The target was 2-amino-4-hydroxy-6-hydroxymethyldihydropteridine pyrophosphokinase from a Flavobacteriales bacterium.

Target sequence: MNIIYIQIGSNMGDRISYINNSMQQIEDKLGEISNSSKIYESSPWGNINQGNFLNSVIKVESDLDAFKTLKILQEIEENLGRKRIQKWGERCIDLDILFFNNHIIDSKNLTVPHPYIQDRNFVLIPLNEIASTFNHPTLKKDIFALLNDCTDKEEVSIYEI

Starting minibinder sequence: SREERLRRDFVRTFARMIEIWLRRSTQATPEERARARRILERLKDPNLSVEERARLLDEFQDIVDEADPSGPHQRMMQRDALALQAILAALRAQ

Predicted structure:
């Protein structure tokens, strides 16, 4: 049994429906969602328009290893569709592994823990909601401390429907 | 002015994106890192045209794709790239 923290993001179309559908596919194909954060909203730098991105973090329990987990998450992203083919093309849903147990993986195709956890409020805020005391295996700080140390200026708020 | 603010916002956002990538990428070669640092130096020129700004963004995205071809970097920086593209569109509309 592996403990996996996954970041879920959407910035186009029916963003809530994409997030909910991705959670359903994760339970069908990967494992039980044992905890989930609220859905948060953030805007890119420059404040071009409000409400651009929705993000959530989930805790998943699975028997699958990290590479199989990545493959399944990529398949879910594909099933829910890609809307653009341009450089860094947008997906309707982004599914990122934040932590896989306390493992450290550093390869061309998979980096665990996610390299940007400590740098982005849209990750740290929902992660802190459900995993505040979890210790980052390389930074040797818990999520609460990482959030307090973060210098990101991006405003993140709870999204209410 | 509005145009000067857009130019500053472009540089600030883009420089931060590059600096974070340089700190977090473990797979980038010394040559790829040097290319990214040259973009940081070019961004210090306050007189860069909109076209040159767009070219530098495209070049940086290529560097990241070469170094981290299917990794988490593109997905985390996608929102920054979208903001930069919106700033360029606003500058072109002047």
């Amino acid at each position: 049994m592996n403990i996996i923290y996954i970041q879920i993001g959407s910035n186009m179309g029916d963003r809530i429906s994409y997030i909910n559908n991705s959670m359903q596919q994760i339970e069908d194909k990967l494992g039980e969602i044992s905890n989930s954060s609220k859905i948060y909203e953030s805007s890119p730098w420059g404040n071009i328009n409000q409400g651009n991105f929705l993000n959530s973090v989930i805790k998943v329990e699975s028997d699958l290893d990290a590479f199989k987990t990545l493959k399944i998450l990529q398949e879910i992203e594909e099933n829910l569709g890609r809307k653009r083919i341009q450089k860094w093309g947008e997906r309707c849903i982004d599914l990122d592994i934040l932590f896989f147990n306390n493992h450290i993986i550093d390869s061309k195709n998979l980096t665990v823990p996610h390299p940007y956890i400590q740098d982005r409020n849209f990750v740290l805020i929902p992660l802190n909601e459900i995993a505040s005391t979890f210790n980052h295996p390389t930074l040797k700080k818990d999520i609460f401390a990482l959030l307090n140390d973060c210098t990101d200026k991006e405003e993140v708020s709870i999204y209410e429907i | 002015s509005r145009e000067e603010r857009l130019r500053r916002d472009f540089v600030r956002t883009f420089a931060r994106m590059i600096e974070i990538w340089l700190r977090r990428s473990t797979q980038a070669t010394p040559e790829e890192r040097a290319r990214a640092r040259r973009i940081l130096e070019r961004l210090k020129d306050p007189n860069l045209s909109v076209e040159e700004r767009a070219r530098l963004l495209d070049e940086f995205q290529d560097i990241v794709d070469e170094a981290d071809p299917s990794g988490p970097h593109q997905r985390m920086m996608q929102r920054d790239a979208l903001a930069l593209q919106a700033i360029l569109a606003a500058l072109r509309a002047q």

All structures and outcomes described here were computed, and none was measured.

## Step 1: R24Y

With R24Y engineered into the binder, the target was predicted to find it a looser partner. R24, on binder helix 1, had rested against target P115, Y116 and Q118 and formed a salt bridge with D119. Tyrosine hydrogen-bonded to Q118 and D119 but gave up the charge pairing and the Y116 contact, which the new bonds apparently could not replace. The starting design remained the running best.

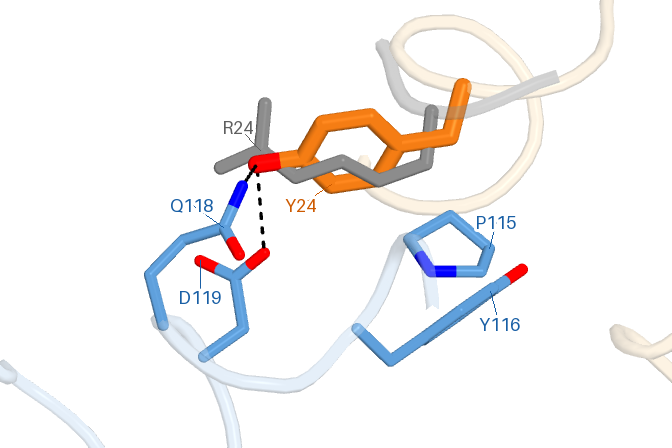
R24Y beside target P115, Y116, Q118 and D119, with the old side chain in gray, the new one in orange and target residues in blue. In every panel, a dashed line is a polar contact in that particular model; some don't hold up in repeat predictions, and the text doesn't count them.

## Step 2: D62L+D65T+P72A+D80I

Set against the running best, D62L+D65T+P72A+D80I was predicted to bind far more weakly. On binder helix 3, D62 had paired with target K87 and D65 had hydrogen-bonded to W88. On helix 4, P72 had touched target H114 and P115, and D80 had paired with R120. The variant could not be placed reliably, so its contacts were unknown. Removing acids that faced a basic surface was a plausible cause, but no single substitution could be blamed.

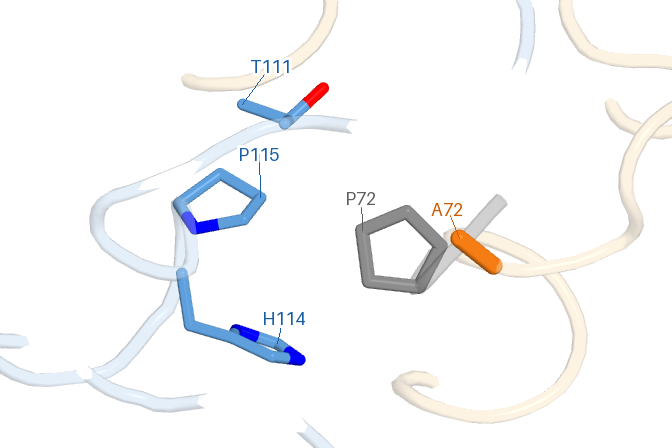
P72A near target T111, H114 and P115, with the variant laid onto the earlier design's pose.

## Step 3: R24K+H73N

Following R24K+H73N, the target was expected to be bound far worse than by the running best. Binder K24 kept the salt bridge to target D119 and added a hydrogen bond to the P115 backbone, but no longer reached Q118. On helix 4, N73 still touched target P115 and Y116 but lacked histidine's hydrogen bond to Y116. Either loss could have mattered, and retaining the charge at position 24 did not protect this variant.

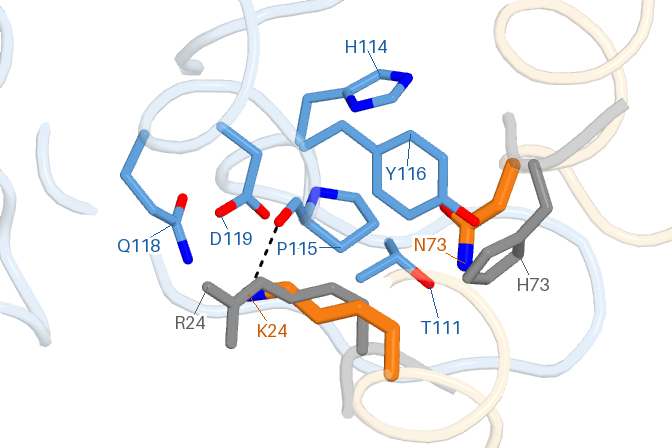
R24K+H73N with target T111, H114, P115, Y116, Q118 and D119.

## Step 4: R24W+Q27R+V64M+P69M

Checked in silico, R24W+Q27R+V64M+P69M looked like a downgrade. Binder W24 covered the same target residues as arginine but held D119 by a hydrogen bond instead of a salt bridge. In a binder loop, R27 turned a hydrogen bond to target D106 into a salt bridge. M64 stayed against target W88, and M69 moved there from K108. Binder D62 also lost its pairing with target K87. The result echoed step 1, although the contributions could not be separated.

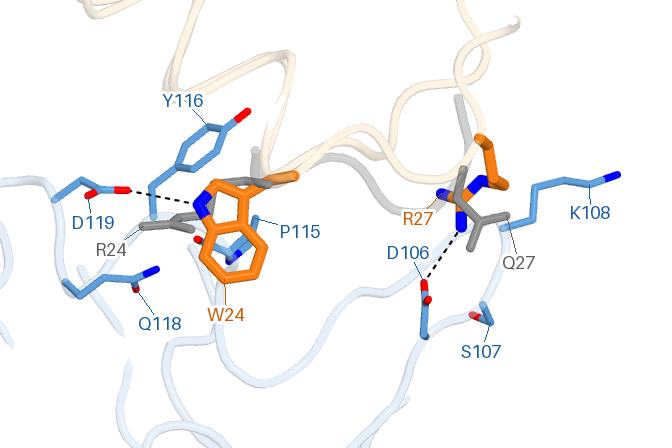
R24W+Q27R with target D106, S107, K108, P115, Y116, Q118 and D119.

## Step 5: Q61K+Q78N

With Q61K+Q78N in place, predicted binding rose. On binder helix 3, K61 lay against target K87 and W88 as glutamine had. On helix 4, Q78 had only grazed the target's W88–R91 loop and D94, whereas the shorter N78 hydrogen-bonded to the G89 backbone. Binder M77 also gained contact with target Y116. An amide of the right length to engage the loop was an attractive explanation, though N78 was not tested alone. The pair was carried forward as the running best.

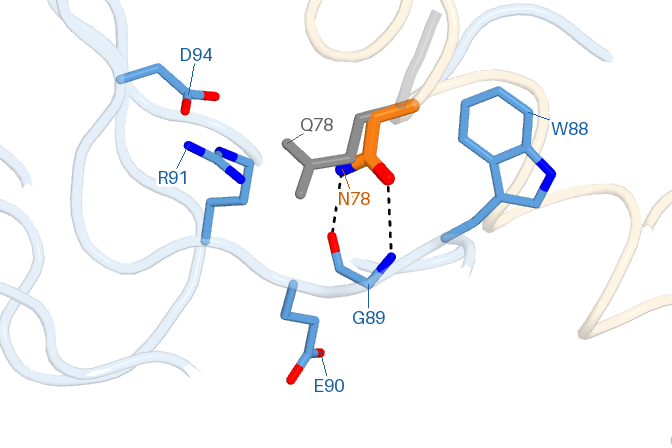
Q78N with target W88, G89, E90, R91 and D94.

## Step 6: A67W+R79K

When A67W+R79K was introduced, modelled binding weakened. The backbone of A67, on binder helix 3, had hydrogen-bonded to target K108, while W67 made no lasting contact. On helix 4, K79 preserved arginine's bonds to target S42 and E154 and its contacts with F53 and F122, but lost N55 and P44. Lysine offers fewer hydrogen-bonding directions than arginine, which may have mattered here. Binder H73 also lost its bond to target Y116.

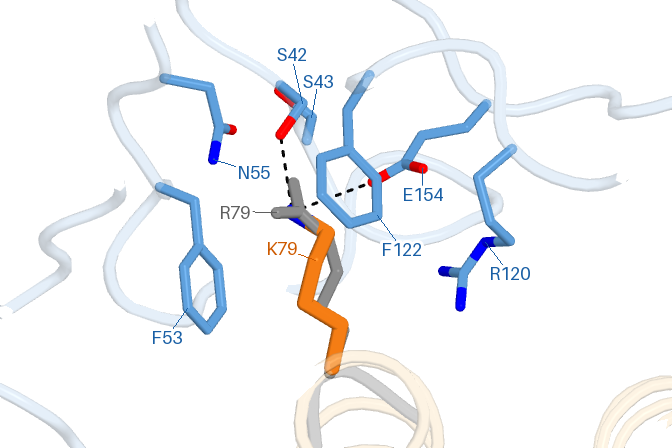
R79K with target S42, S43, F53, N55, R120, F122 and E154.

## Step 7: P72Q

The target was predicted to find the P72Q binder a tighter partner. Proline, early in binder helix 4, had sat against target H114 and P115. Glutamine reached L110 and T111 instead and hydrogen-bonded to the T111 backbone, while binder D65 gained a salt bridge with target K87. The gain belonged to this substitution alone and probably reflected a longer side chain able to make a polar bond that proline could not. P72Q joined the running best.

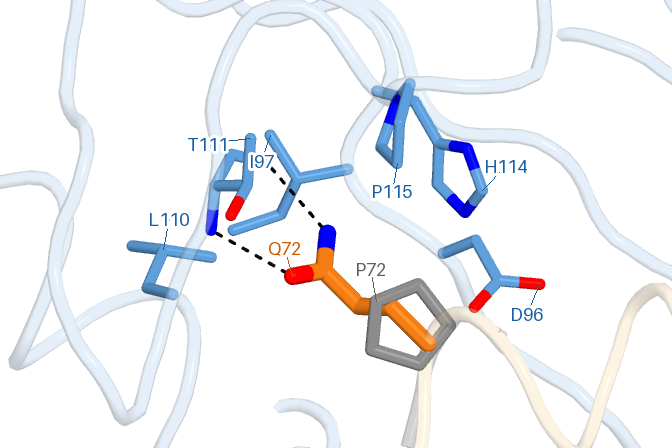
P72Q with target D96, I97, L110, T111, H114 and P115.

## Step 8: R55E

The R55E variant and the running best were predicted to bind about equally. Neither arginine nor glutamate at this position on binder helix 3 engaged the target consistently, which probably explained why reversing the charge mattered so little. The running best was unchanged.

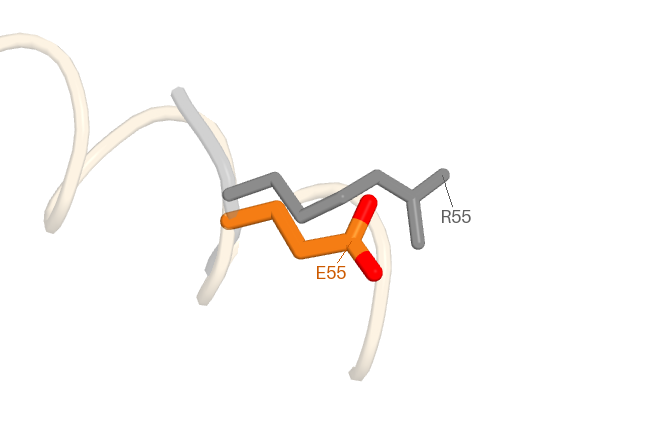
R55E on the binder, with no target residue close enough to be drawn.

## Step 9: R24Y+D58P+K61F+L82P

After R24Y+D58P+K61F+L82P, the target was expected to be held far less well than by the running best. Binder Y24 again lacked the salt bridge to target D119. P58 newly touched target W88 and F61 maintained contact with it, while P82 exchanged leucine's contacts with F53 and G89 for E90. The prolines fell in binder helices 3 and 4, where their inability to donate a backbone hydrogen bond may have compounded the cost already seen for R24Y.

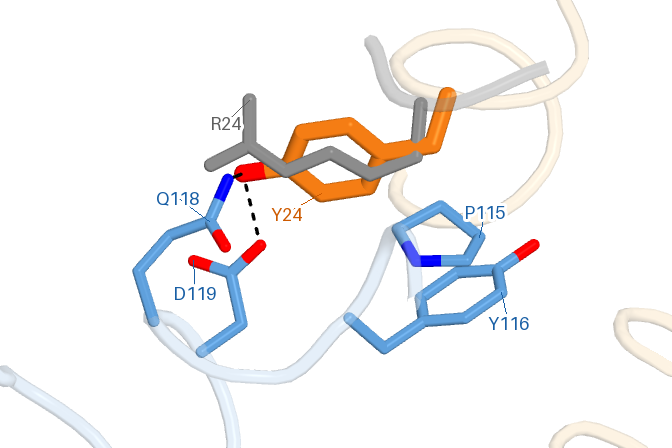
R24Y with target P115, Y116, Q118 and D119.

## Step 10: K61E+L82F

K61E+L82F came out of the computation as a downgrade. Binder E61 touched target K87 and hydrogen-bonded to the W88 backbone, and the larger F82 added Q50 and E90 to leucine's contacts with F53 and G89. However, binder D65 lost its hold on target W88, and binder I20 lost target D119. The new contacts may have come at the expense of existing ones, but the cause remained uncertain. The pair was dropped.

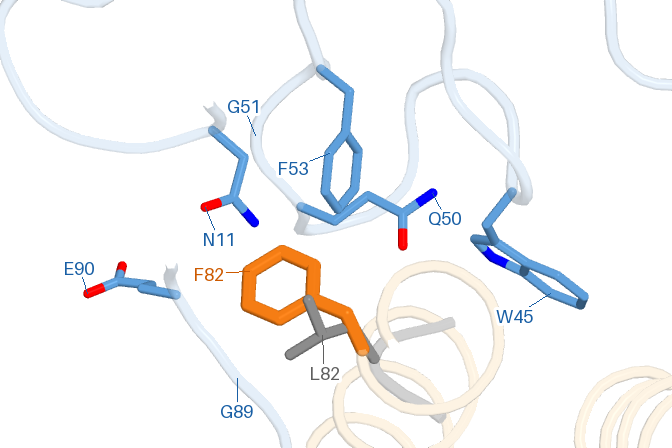
L82F with target N11, W45, Q50, G51, F53, G89 and E90.

## Step 11: A86I

With A86I in place, predicted binding stayed about level. Alanine, late in binder helix 4, had touched target I48, whereas isoleucine lay against W45. One hydrophobic contact seemed to have been traded for another of similar value, and the substitution was not kept.

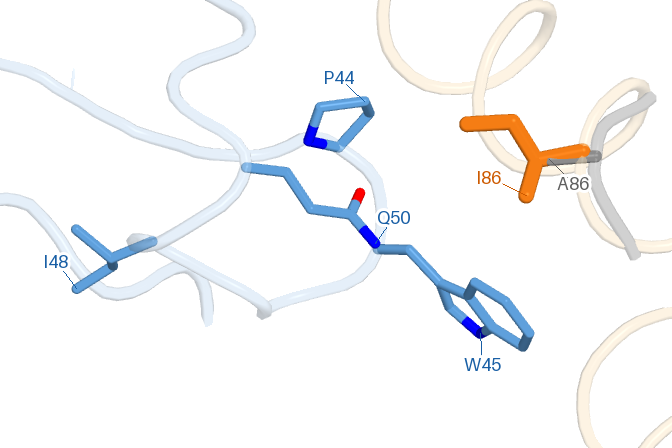
A86I with target P44, W45, I48 and Q50.

## Step 12: S25M+K61L+P69E+Q74E

Introducing S25M+K61L+P69E+Q74E left modelled binding about the same. In the binder loops, S25 had only brushed target Y116, M25 found no regular partner, and E69 stayed beside target K108. L61 kept the contact with target W88. On helix 4, E74 gained a salt bridge to target R91 but lost glutamine's hydrogen bond to the K87 backbone, and binder D65 lost its bond to W88. Gains and losses may have cancelled, and the set was not retained.

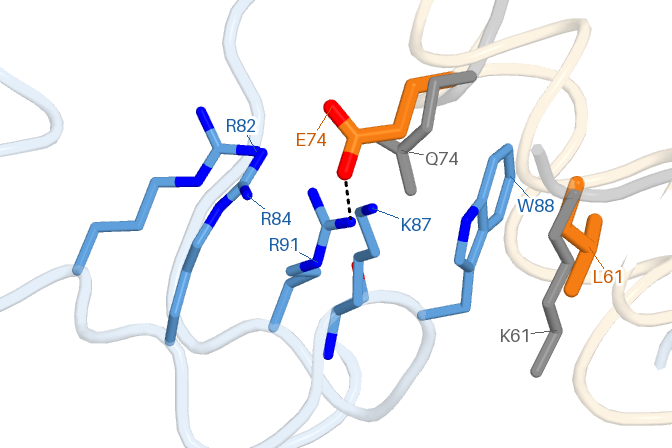
Q74E+K61L with target R82, R84, K87, W88 and R91.

## Step 13: S70D+R79K

With S70D+R79K, the binder was predicted to be a looser partner for the target. In the binder loop before helix 4, D70 touched target N109 as serine had, but neighbouring P69 lost K108. Binder K79 again kept target S42 and E154 while missing the hydrogen bond to N55. The recurrence from step 6 suggested a preference for arginine, although R79K was accompanied by another substitution both times.

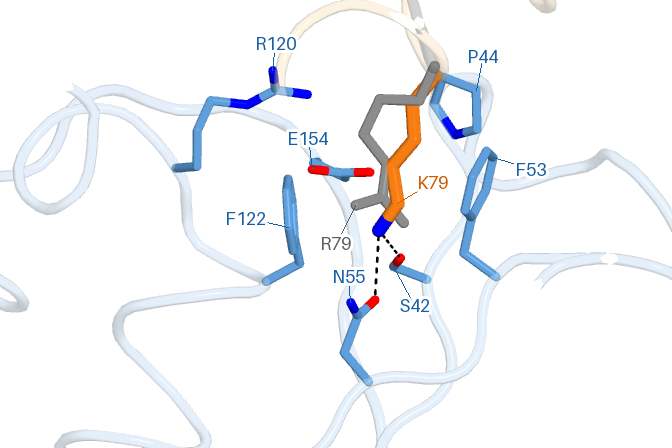
R79K with target S42, P44, F53, N55, R120, F122 and E154.

## Step 14: E32Q+R55E+P69E+M76I

Compared with the running best, E32Q+R55E+P69E+M76I was predicted to bind more tightly. Binder positions 32, on helix 2, and 55 had no persistent target contacts before or after. E69 remained against target K108, and adjacent binder S70 gained a backbone-to-backbone hydrogen bond with that lysine. On helix 4, I76 kept methionine's contacts with target H114 and Y116, lost F122, and rested against R120 in place of a backbone hydrogen bond to it.

R55E had been neutral alone and P69E had belonged to a neutral set, so the fit of the branched isoleucine was a reasonable but unproven explanation. All four substitutions entered the running best.

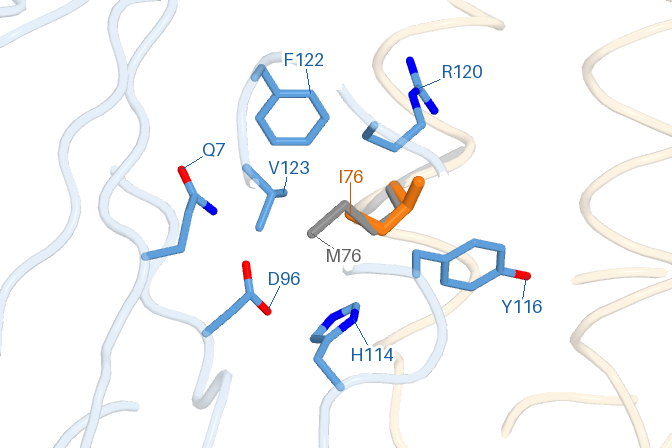
M76I with target Q7, D96, H114, Y116, R120, F122 and V123.

## Step 15: R24I+M77W

Following R24I+M77W, the target was expected to be bound far worse than by the running best. Binder I24 touched only target P115, losing Y116, Q118 and the D119 salt bridge. On helix 4, W77 lay against target W88 and Y116 as methionine had, but binder E69 lost K108 and Q72 lost its close fit against T111. Both a short, uncharged residue at 24 and added bulk at 77 could have contributed. The pair was discarded.

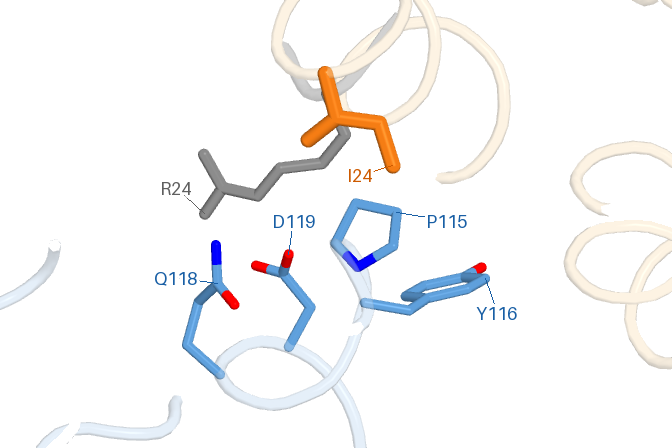
R24I with target P115, Y116, Q118 and D119.

## Resulting design and target preferences

The best design overall came from step 14 and carried E32Q+R55E+Q61K+P69E+P72Q+M76I+Q78N. It was predicted to bind far better than the starting design, with a confidently modelled interface.

Final sequence: SREERLRRDFVRTFARMIEIWLRRSTQATPEQRARARRILERLKDPNLSVEERAELLDEFKDIVDEADESGQHQRIMNRDALALQAILAALRAQ

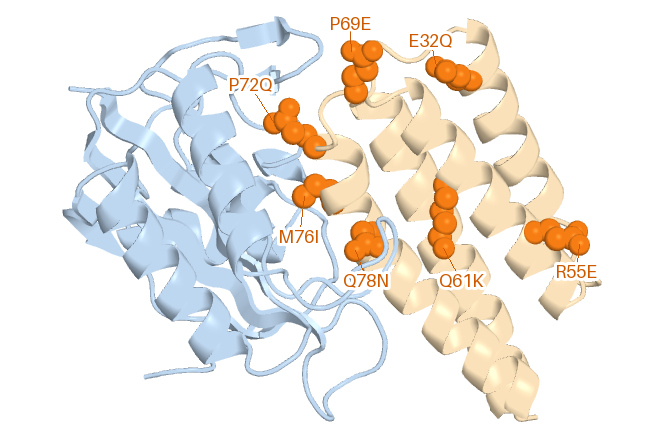
The whole final complex, with the target in pale blue, the binder in pale orange and side chains that differ from the start as orange spheres.

The predictions favored an interface built on binder helix 4. Glutamine at 72, which bonded to the target T111 backbone, had the most direct support. Asparagine at 78, reaching target G89, and isoleucine at 76, against H114 and Y116, were favored as parts of larger sets. Arginine at 79, bridging target S42, N55 and E154, and histidine at 73, bonding to Y116, appeared worth preserving. Binder R75 paired with target E77, D94 and D96 but was never varied, and binder D80 complemented target R120.

On the flanks, the predictions favored arginine at binder position 24, combining charge for target D119 with reach across P115, Y116 and Q118. Target W88 was covered by the nonpolar surfaces of binder K61, V64, M77 and A81, with D65 bonding to both K87 and W88. Binder positions 55 and 86 tolerated the changes tried.

The predictions argued against replacing R24, since every variant that did so fared worse. With less certainty, they also disfavored lysine at 79, removing the acids facing target K87 and R120, mid-helix prolines, and bulky aromatics at binder positions 67, 77 and 82.